User: The target is a bacterial cysteine dioxygenase: MINGVFDPSRYRWKAVTGRPGSKYKIQHDYTILGYDRDVPTLDMVVRWQGDGGHCPIHRHAAVTSVIVLDGEQHLWDVEEDGSLSNHRFRRAGDYALTGNDQKPHLERGGATGGLVYFGARPDSPTGLLYEIYDADMNVVAQITIDSLVADFDAEQVPA
The starting minibinder is: GSSDDALEYMEDWIRSLIKAIIREIKRLAKALKKAIKNGDPKAEKIAERLGNLIKQLINPLSAYL

A model of the two together, with the target as the first chain:
């Protein structure tokens, strides 16, 4: 844990943006700190700006260490019918271990945002990190180390 | 263009992800061809990664087809 020494301005961030009219505003950033395809493992930080933006609805498939670096992390379970339950939050300094979630969740920062470290340890041959759902609770993406790295690197490819 | 029109109904993040995966598939396909030609033992790992990325396109494309 790095209290007060993590400087977001020293990292490149990839924005995850939804479209207007989505049931939940989708807006956050992420940065990949490091990864190894063969271990496998991936470390990342997620950032929310306090603008009401959420991560897309998702379920962690990988065992993932979570440390809140700054601000707050708010979570709701999303039921099969789309209703929210089990609101909880974590604040700077809090740790959690998650993975193989039984229910997808909705996630955002607090009123002033949030900055959260995720250390994922997938155990599948593909390096599966998490699955993403739409508002009707259909799976619309399965994110692996390879696909997340590809998405993160796409903005840095020279012309 | 017409490719932008076909993608206009997707969430921005899904469109970004699909484009990134397709680009990486192209890169790995080229790397696989070279590895096979050269007898590089890494060819098997490259082929596995390529196959996994192709599978990852199924759900995002199905959501919009």
């Amino acid at each position: 844990m790095i209290n007060g020494v993590f400087d977001p301005s020293r990292y490149r961030w990839k924005a995850v943006t939804g479209r207007p009219g989505s049931k939940y505003k989708i807006q956050h950033d992420y940065t990949i700190l490091g990864y190894d395809r063969d271990v496998p493992t991936l470390d990342m930080v997620v950032r929310w700006q306090g603008d009401g933006g959420h991560c897309p609805i998702h379920r962690h498939a990988a065992v993932t260490s979570v440390i809140v670096l700054d601000g707050e992390q708010h979570l709701w379970d999303v039921e099969e019918d789309g209703s929210l339950s089990n609101h909880r939050f974590r604040r700077a300094g809090d740790y959690a271990l998650t993975g193989n979630d039984q229910k997808p969740h909705l996630e955002r920062g607090g009123a002033t945002g949030g900055l959260v470290y995720f250390g994922a340890r997938p155990d599948s041959p593909t390096g599966l990190l998490y699955e993403i759902y739409d508002a009707d609770m259909n799976v619309v993406a399965q994110i692996t180390i390879d696909s997340l790295v590809a998405d993160f690197d796409a903005e840095q490819v020279p012309a | 263009g017409s490719s932008d029109d076909a993608l206009e109904y997707m969430e921005d993040w899904i469109r970004s992800l699909i484009k990134a995966i397709i680009r990486e598939i192209k890169r790995l396909a080229k790397a696989l061809k070279k590895a096979i030609k050269n007898g590089d033992p890494k060819a098997e790992k490259i082929a596995e990664r390529l196959g996994n990325l192709i599978k990852q396109l199924i759900n995002p494309l199905s959501a919009y087809l």
Where do they meet?

Reply: All structures and binding effects here are computed rather than measured. The binder's second and third helices lie against the target's Val140 to Thr144 strand and the helix carrying Asp146, Ser147, Ala150 and Asp151. Binder residues Glu11 to Trp13 meet a neighbouring patch, from target Val16 to Ser22.

User: Does L17Y favour or disfavour binding?

Reply: It is predicted to do neither, so the parent sequence stays. In the binder's second helix, Leu17 rests against target Ile143 and Asp151. Tyrosine keeps both and hydrogen bonds to Ser147 and the Gln142 backbone. Losses elsewhere, including the bond from binder Gln56 to target Thr144, may cancel that gain.

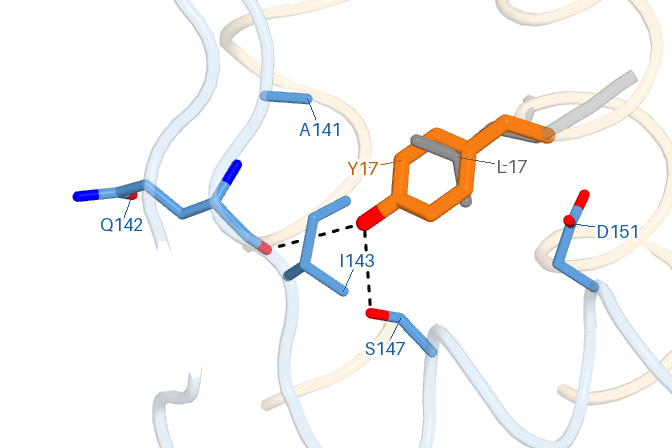
L17Y, with the old side chain gray, the new one orange, and target residues including Gln142, Ile143, Ser147 and Asp151 blue. Here and below, any dashes link polar atoms that lie close in one sampled model; the description keeps to bonds found in a majority of the models.

User: Is E24D favourable or unfavourable?

Reply: Strongly unfavourable, by prediction. Binder Glu24, further along the second helix, touches target Ala150, whereas the aspartate variant has no reliable placement. The charge is unchanged, so shorter reach or aspartate's poorer fit to helices may be responsible.

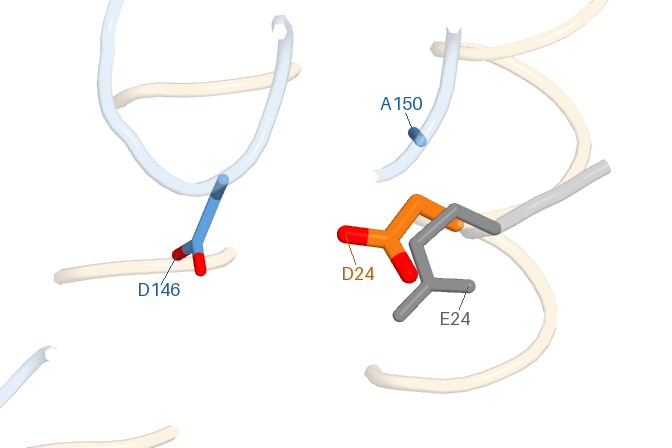
E24D beside target Asp146 and Ala150.

User: True or false: R49S changes binding very little.

Reply: False; predicted binding deteriorates sharply. Arg49, in the binder's third helix, forms a salt bridge with target Asp146 and lies against Arg37 despite their like charges. Serine cannot supply that bridge, which may be why no dependable complex emerges.

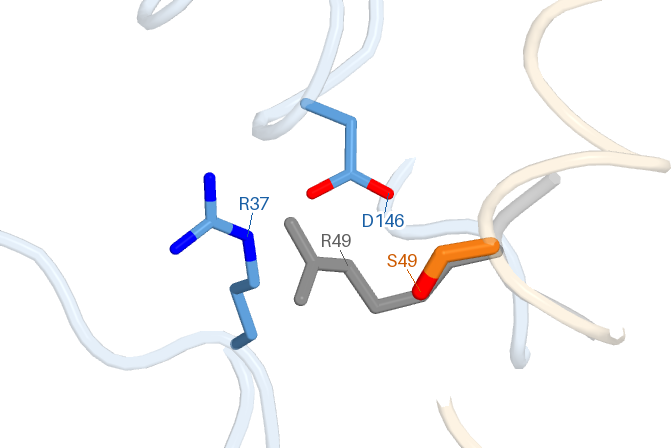
R49S with target Arg37 and Asp146.

User: What does E11M do to binding?

Reply: It heavily disfavours modelled binding. The binder's loop residue Glu11 hydrogen bonds to target Ser22 and the Arg19 backbone. Methionine lacks the oxygens for those bonds, a plausible reason the variant's position becomes uncertain.

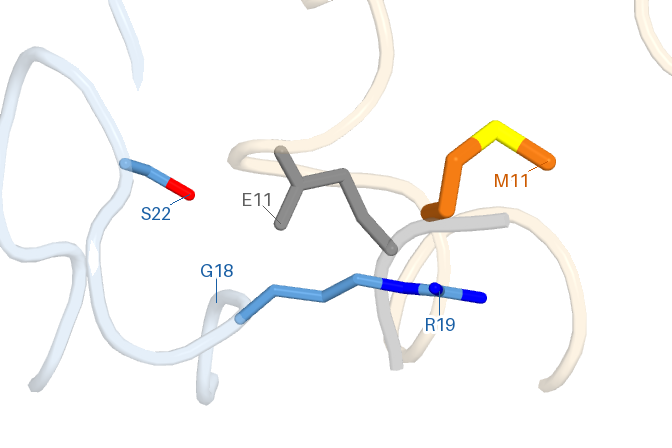
E11M near target Gly18, Arg19 and Ser22.

User: Is D12A favourable or unfavourable?

Reply: It is predicted to be very unfavourable. Binder Asp12 touches target Thr17, and with alanine no clear docking is found. Aspartate often stabilises the start of a helix, where this one sits, so the cost may be partly structural.

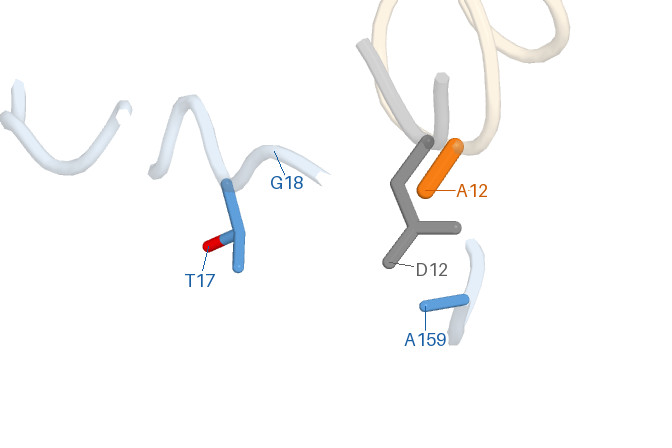
D12A with target Thr17 and Gly18.

User: True or false: L53F makes little difference.

Reply: False; computed binding weakens. Leu53, in the binder's third helix, sits against target Asp146 and Ser147. Phenylalanine trades Ser147 for Ala150, while binder Glu24 loses Ala150 and binder Ser16 loses its bond to target Lys14. The ring may be too bulky here.

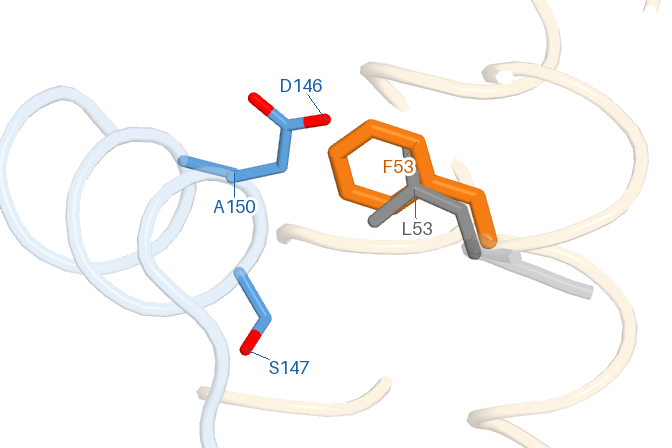
L53F against target Asp146, Ser147 and Ala150.

User: Does P60W favour or disfavour binding?

Reply: It greatly disfavours predicted binding. Pro60, in the binder's third helix, only grazes target Val140 and Ala141. Tryptophan reaches Ala141 and Ile143, but binder Asp12 and Trp13 both stop packing against target Thr17, suggesting that the large ring disturbs the neighbouring patch.

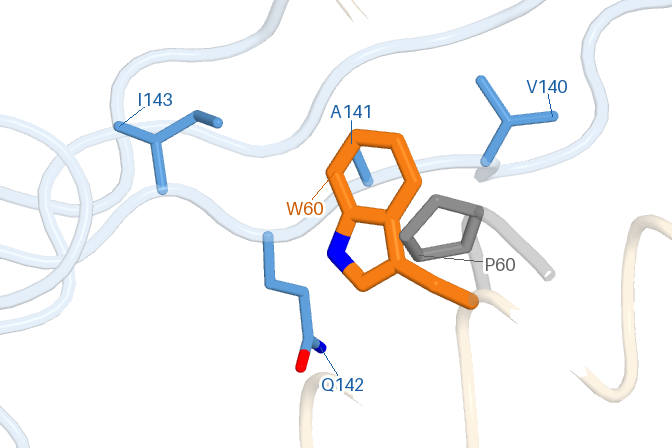
P60W along target Val140 to Ile143.

User: How does R49F fare?

Reply: Very unfavourably in the predictions, with no trustworthy bound arrangement. Phenylalanine offers bulk but cannot replace binder Arg49's salt bridge to target Asp146. Together with the serine variant, this suggests that the charge matters.

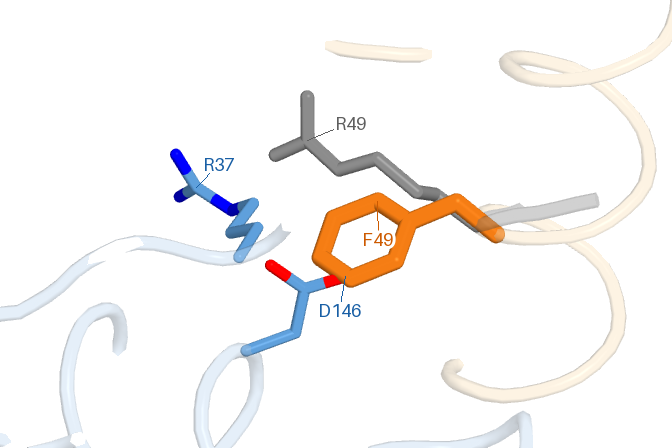
R49F laid onto the parent sequence's pose, beside target Arg37 and Asp146.

User: True or false: A20I leaves binding much the same.

Reply: False; expected binding falls steeply. Ala20, in the binder's second helix, nestles against target Ala150 and Asp151. The isoleucine variant cannot be placed with confidence, perhaps because a branched side chain fits poorly between the helices.

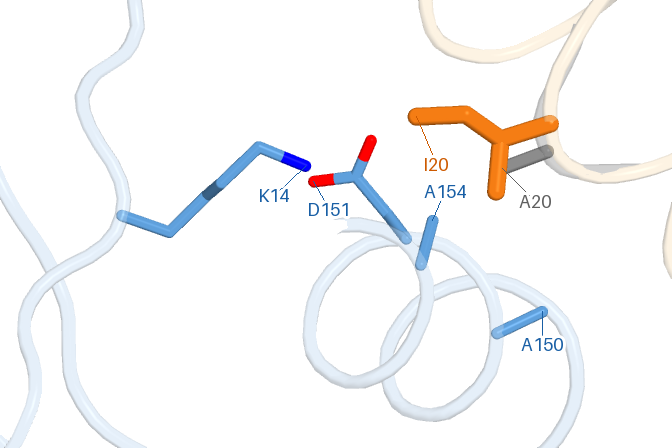
A20I among target Lys14, Ala150, Asp151 and Ala154.

User: Does P60M favour or disfavour binding?

Reply: It favours predicted binding, and this variant becomes the parent sequence. Methionine settles onto target Ala141, which proline only brushed. Binder Gln56 gains a hydrogen bond to the target's Gln142 backbone, and binder Leu17 and Tyr64 pick up target Ser147 and Val140, respectively. Binder Trp13 gives up target Val140 and Ala141 but keeps its packing against Thr17. A flexible chain may fill this space more gently than tryptophan does.

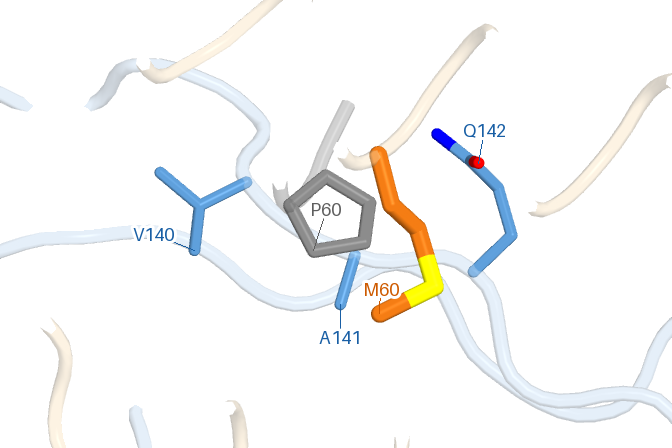
P60M beside target Val140, Ala141 and Gln142.

User: Is E11P favourable or unfavourable?

Reply: Highly unfavourable, as modelled. Binder Glu11's hydrogen bonds to target Ser22 and the Arg19 backbone give way to a glancing touch on Arg19. As with methionine, the loss of hydrogen bond acceptors is the likely cost.

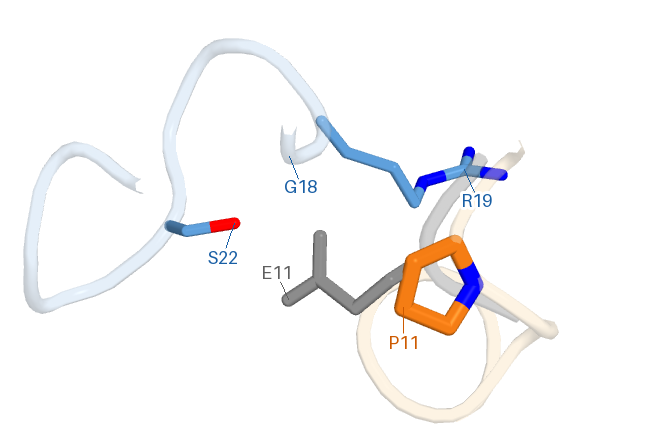
E11P near target Gly18, Arg19 and Ser22.

User: True or false: E24Y has little effect.

Reply: False; predicted binding declines. Tyrosine keeps glutamate's contact with target Ala150, adds Asp146 and hydrogen bonds to Arg37. However, binder Ala20 loses target Asp151 and binder Tyr64 loses target Val140, so the local gains may come at the expense of the wider fit.

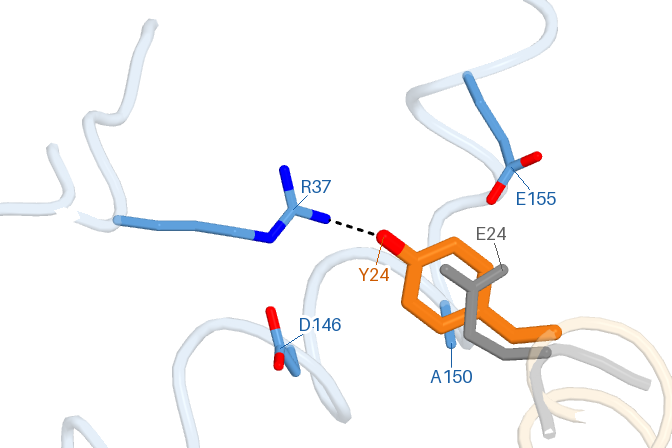
E24Y with target Arg37, Asp146 and Ala150.

User: What does A20I do in the parent sequence carrying Met60?

Reply: It disfavours computed binding. Isoleucine retains alanine's contacts with target Ala150 and Asp151 and adds Ala154, but binder Leu17 loses target Ser147. Both results for this mutation suggest that the position suits a small residue.

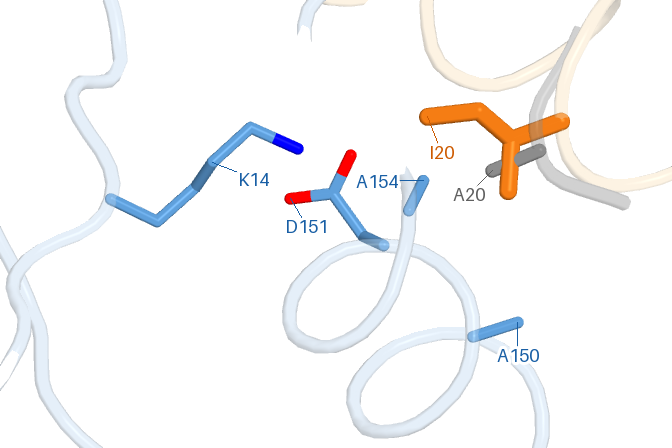
A20I beside target Ala150, Asp151 and Ala154.

User: Is L17I favourable or unfavourable?

Reply: Unfavourable, by prediction. Binder Leu17 touches target Ser147 and Asp151, while isoleucine keeps only Asp151, and binder Leu53 loses Ser147 too. Since the larger tyrosine is tolerated in the starting design, branching near the backbone seems a likelier problem than size.

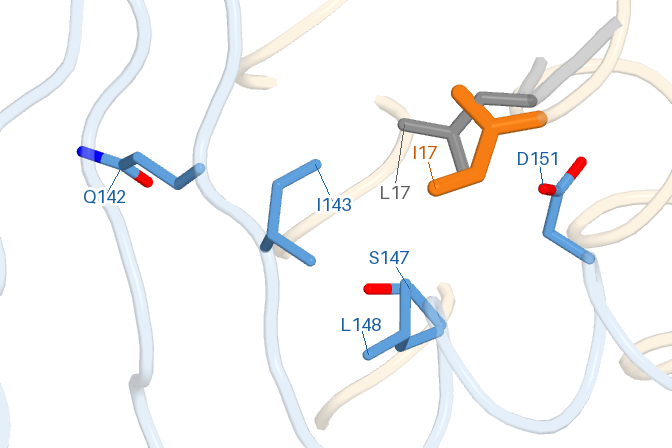
L17I with target Ile143, Ser147 and Asp151.

User: True or false: W13Y changes binding very little.

Reply: False; predicted binding improves, and the mutation joins P60M in the parent sequence. Early in the binder's second helix, Trp13 contacts target Val16, Thr17, Pro56 and Ile132, with a backbone-to-backbone hydrogen bond to Thr17. Tyrosine preserves all of this and adds Gly18 and Ile26, so its slimmer ring appears to fit this largely nonpolar pocket better.

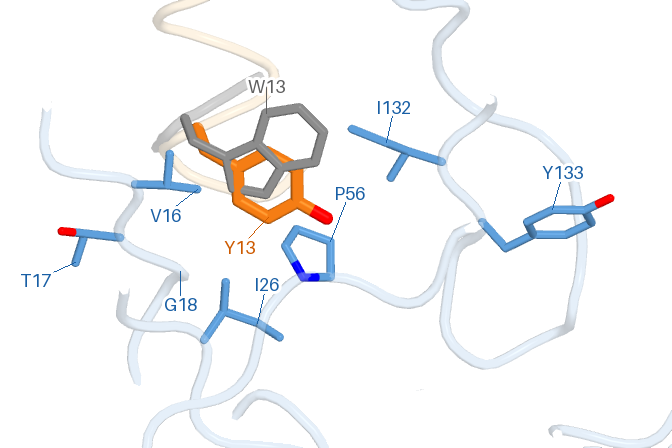
W13Y among target Val16, Thr17, Gly18, Ile26, Pro56 and Ile132.

User: Does I58K favour or disfavour binding?

Reply: Neither; it looks neutral in the predictions and is not carried forward. At this position in the binder's third helix, neither isoleucine nor lysine makes lasting contact with the target, which probably explains the tolerance.

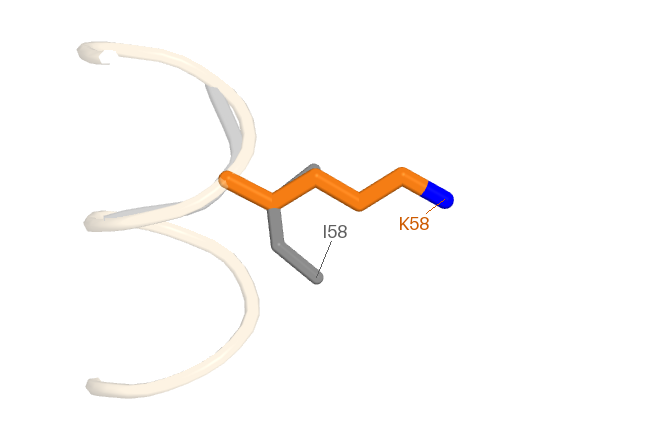
I58K, with no target residue close enough to be drawn.

User: Is Y13V favourable or unfavourable?

Reply: Strongly unfavourable for modelled binding. Of binder Tyr13's target partners, valine keeps only Val16 and Pro56, and the backbone bond to Thr17 disappears. It seems too short to fill the pocket that either aromatic ring occupies.

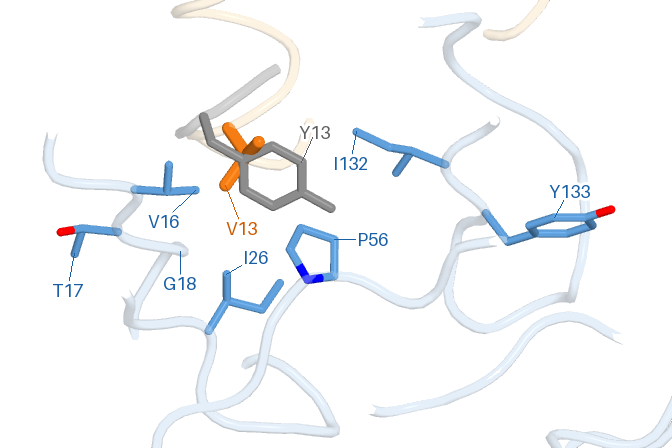
Y13V among target Val16, Thr17, Ile26, Pro56 and Ile132.

User: Which design comes out best overall?

Reply: The P60M/W13Y variant, which has a confidently modelled interface and is predicted to bind better than the start: GSSDDALEYMEDYIRSLIKAIIREIKRLAKALKKAIKNGDPKAEKIAERLGNLIKQLINMLSAYL

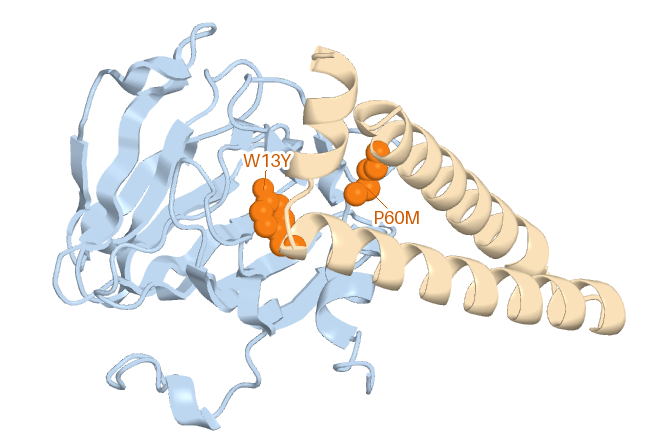
The whole final complex, with the target pale blue, the binder pale orange, and binder Tyr13 and Met60 as orange spheres.

User: What does this target want from a binder?

Reply: The predictions favour an aromatic ring at binder position 13, tyrosine over tryptophan, in the pocket around target Val16, Pro56 and Ile132. At position 60 they favour flexible, nonpolar methionine against target Ala141. They also favour keeping two polar anchors: binder Glu11 for target Arg19 and Ser22, and binder Arg49 for target Asp146. Binder Asp12 is best retained, as are Ala20, Glu24 and Leu53 facing the target helix, with leucine or tyrosine at 17.

They argue against removing those anchors, shrinking position 13 to valine, putting isoleucine at 17 or 20, shortening Glu24, or placing large rings at 24, 53 or 60. Extra contacts at one residue do not ensure better predicted binding, so each mutation needs judging across the whole interface.